User: The target is a bacterial Rrf2 family transcriptional regulator.

Target sequence: MSASSRFAVAVHILALLETNANQALSSSSIAASVNTNPVVIRRILGRLNKAGLVHTEYGADGGTRLARAAHEITLNDIYHATENCRILPLHASSPNQDCRCGRTIQPVLSSIFSSAEAAMQQVLANKSLAEVVREMQAQAKPPVVQPS

Starting binder: HLSEEQLIDPDQRSFFADMRPYLEEQIKALPLRSQRAFRARFDALERRFNAAGTVDAKQAVIDEADELLTEVEDAIEAQ

The predicted pose of the binder on its target:
């Protein structure tokens, strides 16, 4: 699963919890909405819980609820809860230091890549979960159903 | 030696038992050498989990196992 897939699933989970705020949802019911393996949902919920974005109650009547108000959760909070690696990594080995290009390239790219990642994170920090849910609800028109 | 209270988190106690069937099903999509390598790494993590003496130490092993399962998923997608 790419970094964007885990992040996208996490946003879906939290949006579902917000729209069902009066219910603690099970991982099975969440998995049915996302259309993925419940194990994947449980693992993402674990990361969200560790980040303080959800609370999970265990047992027969258990389930998961949001731990913070939707307007206080940014997409950047969700991104950091679900992704651990850089989007634009440098080459893992040190370049050849006897080469002028080799000894100068990584500091230059590190600066450029950090700026690109910061710009993406700034965009995500300006979007709240509440805004995502509001936009979803604006698009939730009844489908046009043709009689069969 | 640890009290049961220091080991009690129901999700924590069952993590490896719950994830092993998922691991076994997912790795079937990979070459046999990869299947053996991932299984061996998962087994080693489970042994470390069982030997860990605190809730925090057990959680750290669970976090590593979650990263391993992510590596499995990424390996499948790369094929």
């Amino acid at each position: 699963m790419s970094a964007s897939s885990r992040f996208a699933v996490a946003v879906h989970i939290l949006a579902l919890l917000e729209t069902n705020a009066n219910q603690a949802l099970s991982s099975s019911s969440i998995a049915a909405s996302v259309n993925t393996n419940p194990v994947v949902i449980r693992r993402i919920l674990g990361r969200l819980n560790k980040a303080g974005l959800v609370h999970t109650e265990y047992g027969a009547d258990g389930g998961t609820r949001l731990a913070r108000a939707a307007h206080e959760i940014t997409l950047n909070d969700i991104y950091h809860a679900t992704e651990n690696c850089r989007i634009l990594p440098l080459h893992a080995s040190s370049p050849n230091q006897d080469c002028r290009c080799g000894r100068t390239i990584q500091p230059v790219l590190s600066s450029i890549f950090s700026s690109a990642e910061a710009a993406m994170q700034q965009v995500l920090a300006n979007k709240s979960l509440a805004e995502v849910v509001r936009e979803m609800q604006a698009q939730a028109k009844p489908p046009v159903v043709q009689p069969s | 030696h640890l009290s049961e209270e220091q080991l009690i988190d129901p999700d924590q106690r069952s993590f490896f038992a719950d994830m092993r069937p998922y691991l076994e099903e997912q790795i079937k999509a990979l070459p046999l050498r990869s299947q053996r390598a991932f299984r061996a790494r998962f087994d080693a993590l489970e042994r470390r989990f069982n030997a860990a003496g605190t809730v925090d130490a057990k959680q750290a092993v669970i976090d590593e196992a979650d990263e391993l399962l992510t590596e499995v998923e990424d390996a499948i997608e790369a094929q």

Model: All structures and binding outcomes here are computed, not measured.

User: The first candidate puts glutamine in place of the binder's Met19, which rests against the target's Val39 and Arg43 from helix 1. How does it do?

Model: It comes out ahead in the prediction and becomes the running best. Gln19 keeps those contacts and adds a hydrogen bond to the backbone of the target's Val39. Its amide offers a donor that methionine lacks, which may explain the gain.

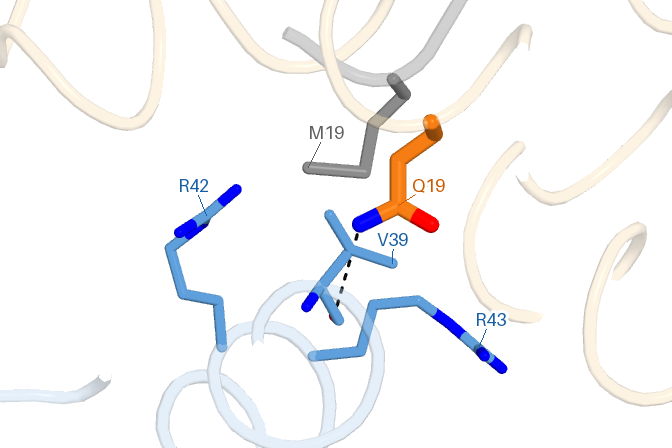
Glutamine in place of Met19 beside the target's Val39, Arg42 and Arg43, with the old side chain gray, the new one orange and target residues blue. In every panel, a dashed line is a polar contact in that particular model; the discussion ignores those that don't recur across predictions.

User: Further along helix 1, Tyr22 lies against the target's Val39 and Val40. What about leucine there?

Model: Leucine comes out behind, so tyrosine stays. Leu22 reaches only the target's Val39, and the binder's Glu67 loses its salt bridge to the target's Arg47. The broad aromatic ring probably covers this hydrophobic patch better.

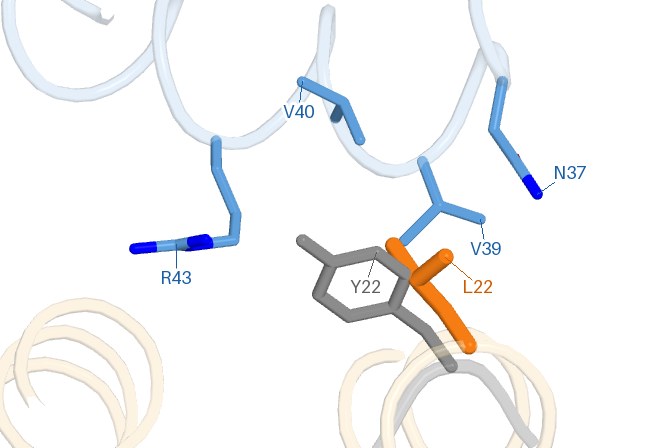
Leucine in place of Tyr22, with the target's Asn37, Val39, Val40 and Arg43.

User: Next come glutamate in place of Ser14, leucine in place of Arg20 and glutamine in place of Glu25. All are on helix 1, and none of the old residues steadily touches the target.

Model: This candidate falls far behind and is dropped. The prediction cannot place the binder with confidence, so there are no new contacts to read, and no single edit can be blamed.

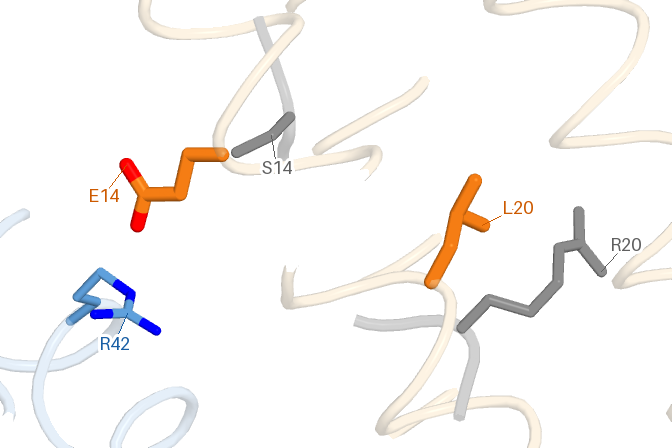
Glutamate in place of Ser14 and leucine in place of Arg20, with the target's Arg42.

User: And glutamate in place of Ser14 alone?

Model: That also comes out behind, though less so. Like serine, Glu14 finds no lasting partner, while the binder's Gln19 loses its hydrogen bond to the target's Val39 backbone. The effect may be indirect, and Ser14 remains.

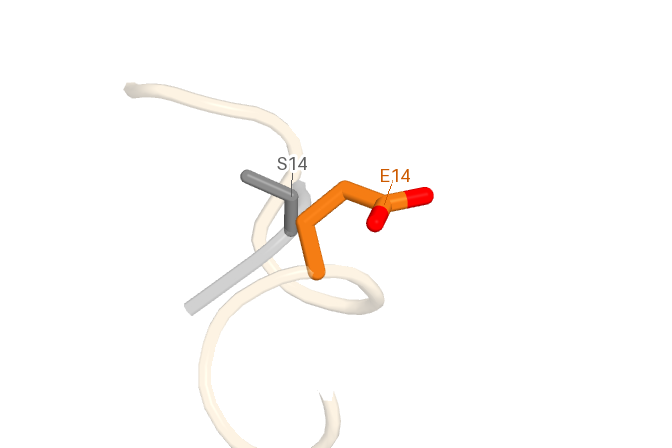
Glutamate in place of Ser14, with no target residue close enough to draw.

User: On helix 3, Asp66 forms salt bridges with the target's Arg43 and Arg47, and its backbone hydrogen-bonds to that Arg43. What does glutamine do in its place?

Model: It ends up behind the running best. The binder shifts, and Gln66 hydrogen-bonds to the target's Arg43 and Arg42 backbone while touching Gly46. Helix 3 gains contacts, but helix 1 loses some with the target's Val40, Arg43 and Tyr58. A neutral amide cannot form salt bridges, which plausibly contributes.

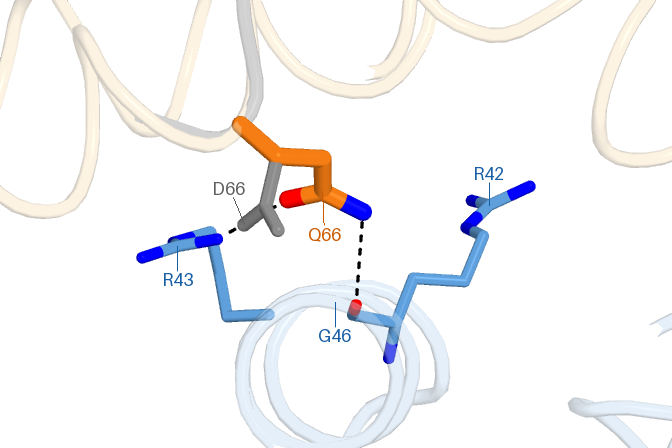
Glutamine in place of Asp66 near the target's Arg42, Arg43 and Gly46, with the old binder laid onto the new pose.

User: Now take leucine in place of Phe15, methionine in place of Gln19 and glutamine in place of Glu25. Phe15 grazes the target's Arg43, Gln19 contacts its Val39 and Arg43, and Glu25 has no steady partner.

Model: The prediction puts this far ahead, and all three edits carry forward. Leu15 settles against the target's Arg42, Met19 lies against its Arg43, and Gln25 stays out of contact. The binder's Ser14 gains a hydrogen bond to the target's Arg42, and Asp66 now nestles against its Arg43, though Asp9 leaves its Tyr58. Leucine may suit the hydrocarbon stem of arginine, but the credit belongs to the set. Evidently the Gln19 hydrogen bond is dispensable here.

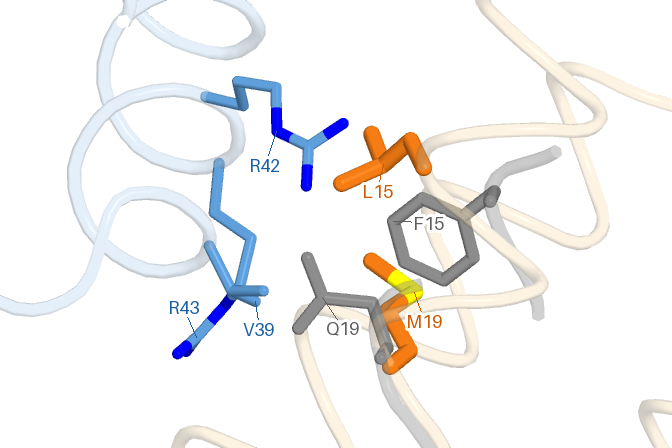
Methionine in place of Gln19 and leucine in place of Phe15, with the target's Val39, Arg42 and Arg43.

User: What about lysine in place of Leu15, serine in place of Ala37 and methionine in place of Lys58? Leu15 leans on the target's Arg42, while Ala37 on helix 2 and Lys58 on helix 3 make no steady contact.

Model: Together they come out far behind and are discarded. Lys15 only brushes the target's Arg42, and the other two still have no partner. A positive charge beside arginine is a reasonable suspect, although this candidate does not isolate it.

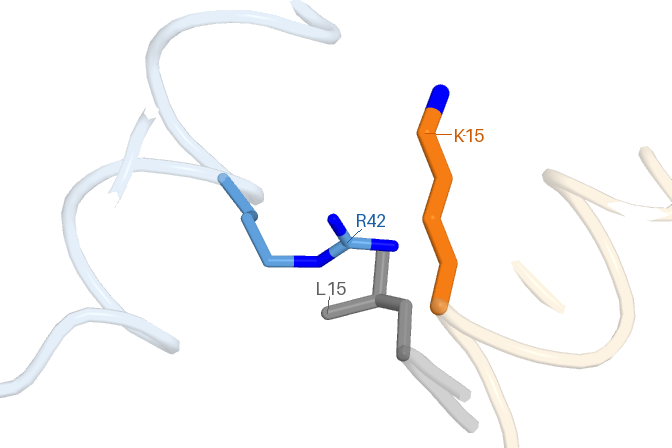
Lysine in place of Leu15, beside the target's Arg42.

User: Ser14 now hydrogen-bonds to the target's Arg42. How does glutamate fare in its place in this setting?

Model: It comes out about level, and serine stays. Glu14 makes only glancing contact with the target's Arg42. Having an arginine nearby does not guarantee an acid a salt bridge, and the serine's hydrogen bond seems to matter little.

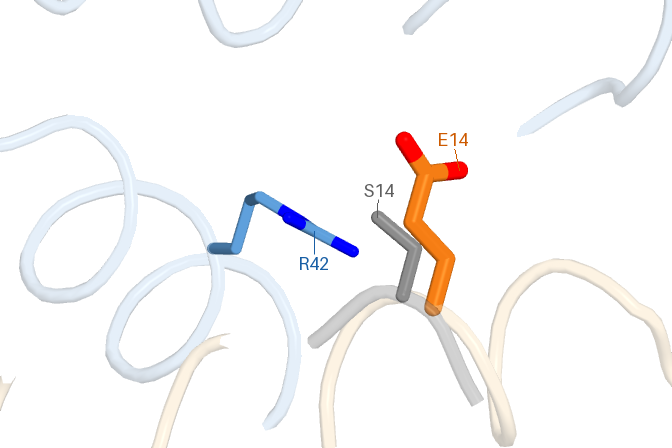
Glutamate in place of Ser14, beside the target's Arg42.

User: Leu7, early in helix 1, just skims the target's Gly59. Suppose lysine takes its place?

Model: The prediction hardly changes, so the running best stands. Lys7 has no steady contact, suggesting that leucine's light touch contributes little.

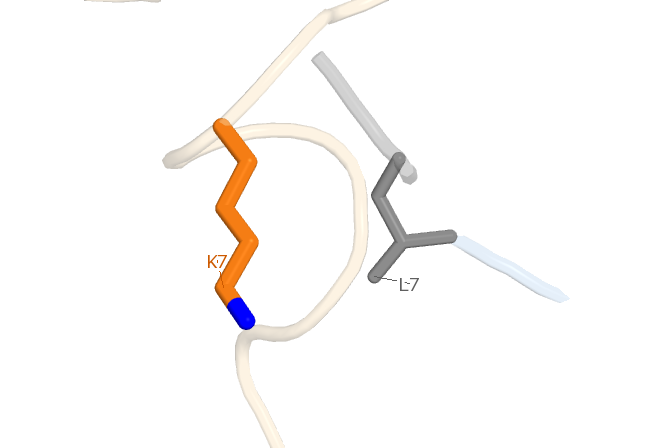
Lysine in place of Leu7, with the old binder laid onto the new pose and no target residue near enough to draw.

User: What about tyrosine in place of Asp66, which lies against the target's Arg43 and pairs with both that residue and its Arg47?

Model: Tyrosine lands far behind. The pose moves, and Tyr66 rests on the target's Arg42 and Arg43 without salt bridges. The binder's Ser14 loses its bond to the target's Arg42, and Met19 and Leu69 come away from its Arg43. A bulky, neutral ring probably fits poorly where a small acid sat.

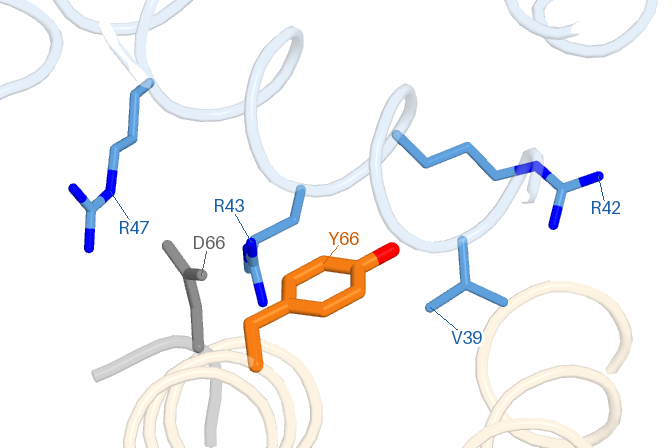
Tyrosine in place of Asp66, with the target's Val39, Arg42, Arg43 and Arg47.

User: Pro10 on helix 1 has no steady contact with the target. What happens with leucine in its place?

Model: This candidate comes out ahead and is the new running best. Leu10 makes no steady contact either, but its neighbor Asp11 gains a salt bridge to the target's Arg42. Removing proline's backbone constraint may let this stretch position Asp11 better.

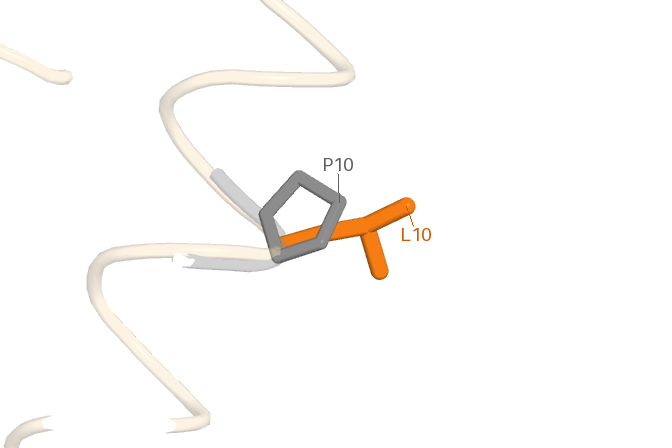
Leucine in place of Pro10, with no target residue within drawing distance.

User: Leu15 sits against the target's Arg42. How does phenylalanine do in its place, as a single edit?

Model: It comes out far behind, with no reliable pose, so leucine stays. This supports a role for Leu15 in the earlier three-edit gain. The ring may fit poorly beside the target's Arg42, but the starting binder did dock with Phe15, so the severity seems to depend on the surrounding sequence.

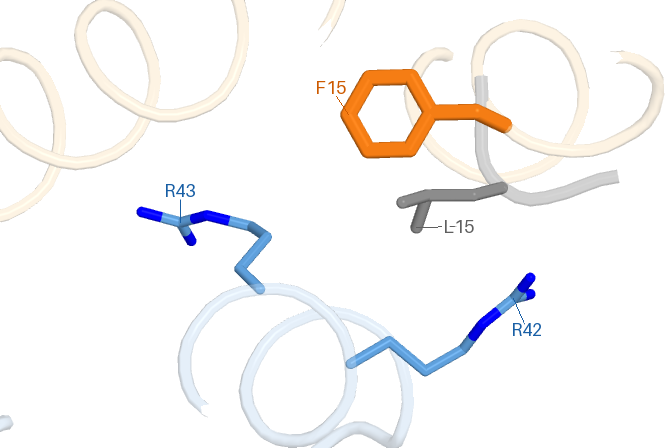
Phenylalanine in place of Leu15 near the target's Arg42 and Arg43, with the variant laid onto the earlier design's pose.

User: Asp18 on helix 1 forms a salt bridge with the target's Arg42. What about serine there?

Model: The two are roughly even in the prediction, and Asp18 is kept. Ser18 gives up the bridge and merely grazes the target's Val39. With the binder's Asp11 also available to that arginine, Asp18 may be redundant.

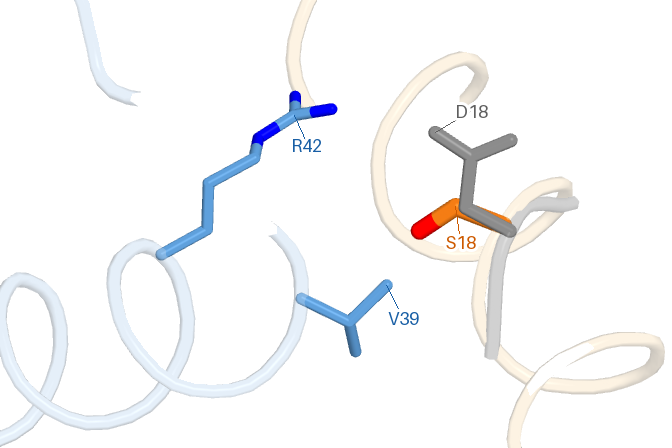
Serine in place of Asp18, with the target's Val39 and Arg42.

User: And glutamate in place of Asp66, the partner of the target's Arg43 and Arg47?

Model: Glutamate finishes far behind. Glu66 pairs with the target's Arg42 and Arg43, losing Arg47 and the backbone hydrogen bond. The binder's Leu7, Met19 and Tyr22 also lose contacts. Since glutamine, tyrosine and glutamate all trail, this spot appears to need aspartate's short reach as well as its charge.

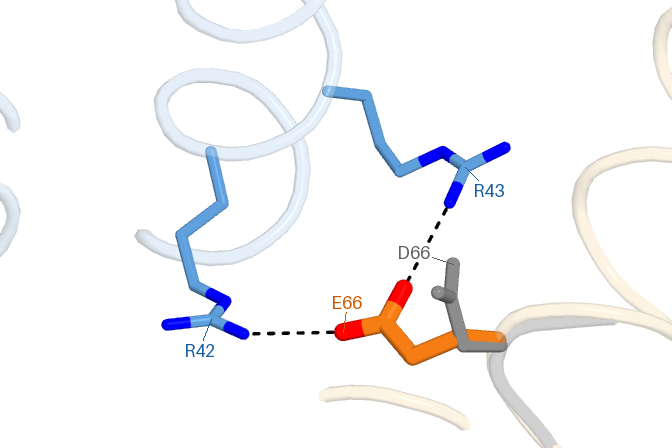
Glutamate in place of Asp66 near the target's Arg42 and Arg43, with the old binder laid onto the new pose.

User: Glu73 on helix 3 makes salt bridges with the target's Arg6 and Arg43. What does lysine do in its place?

Model: The prediction leaves it far behind, without a trustworthy pose. Reversing the charge between arginines likely turns attraction into repulsion. Glu73 stays.

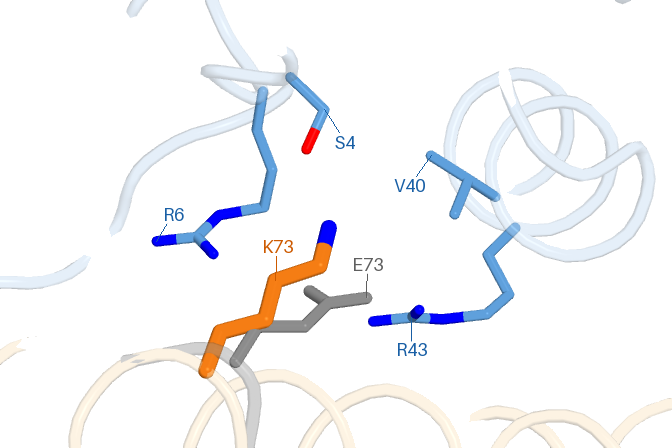
Lysine in place of Glu73 near the target's Ser4, Arg6, Val40 and Arg43, with the variant laid onto the earlier design's pose.

User: Also on helix 3, consider aspartate in place of Glu67, isoleucine in place of Leu69 and serine in place of Asp74. The old residues respectively hydrogen-bond to the target's Asn84, lie against its Arg43 and pair with its Arg6.

Model: The combination comes out far behind and is set aside. Asp67 switches to a salt bridge with the target's Arg47, and Ile69 still touches its Arg43. Ser74 has no partner, and the binder's Glu73 also lets go of the target's Arg6. Losing those Arg6 bridges could explain the drop, though the edits cannot be separated.

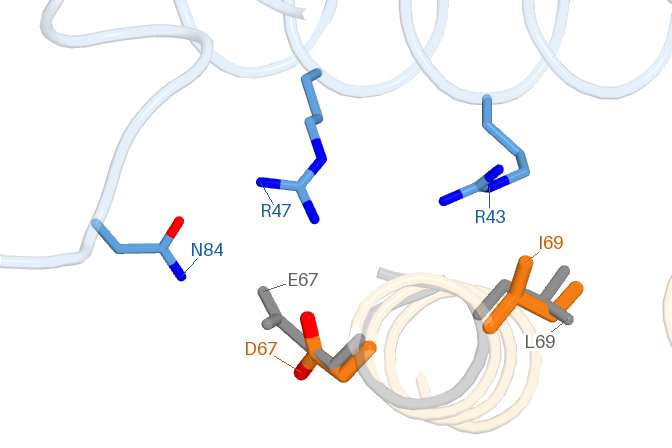
Aspartate in place of Glu67 and isoleucine in place of Leu69, with the target's Arg43, Arg47 and Asn84.

User: Asp11 holds the target's Arg42 through a salt bridge and a backbone hydrogen bond, and touches its Tyr58. What about glutamate in its place?

Model: It comes out about level, so Asp11 remains. Glu11 loses the hydrogen bond but keeps the other contacts, suggesting that this position tolerates either length of acid.

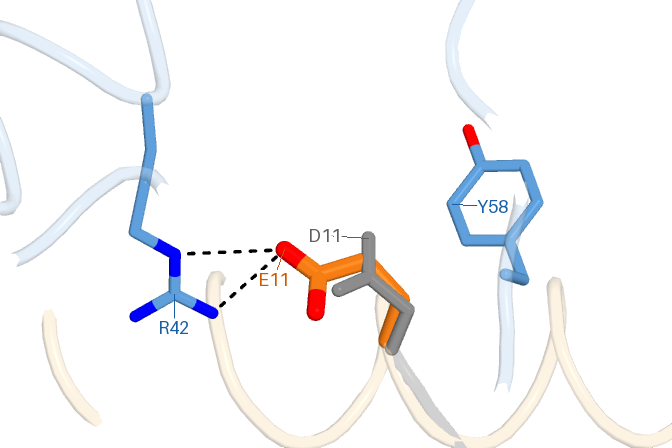
Glutamate in place of Asp11, with the target's Arg42 and Tyr58.

User: Which design is best overall, and what does this target want?

Model: The best carries leucine in place of Pro10, leucine in place of Phe15 and glutamine in place of Glu25. It comes out far ahead of the start, with a confidently predicted interface.

Final binder: HLSEEQLIDLDQRSLFADMRPYLEQQIKALPLRSQRAFRARFDALERRFNAAGTVDAKQAVIDEADELLTEVEDAIEAQ

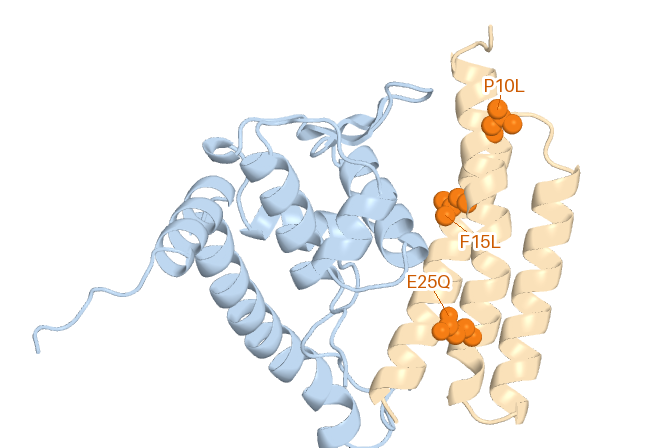
The final complex, with the target pale blue, the binder pale orange and side chains that differ from the start as orange spheres.

The predictions favor well-placed acids facing the target's arginines. On binder helix 3, that means aspartate at 66 for the target's Arg43 and Arg47, and glutamate at 73 for its Arg6 and Arg43. The binder's Asp74, Thr70 and Leu69 join this cluster, and Asp63 pairs with the target's Lys50, though none is tested alone.

On binder helix 1, they favor leucine at 15 and either acid at 11 against the target's Arg42, tyrosine at 22 over its Val39 and Val40, and leucine over proline at 10. Binder positions 7 and 18 look more forgiving, and glutamate at 14 brings no gain. The predictions argue against a longer or neutral side chain at 66, a positive charge at 73, phenylalanine or possibly lysine at 15, and trading the ring at 22 for leucine.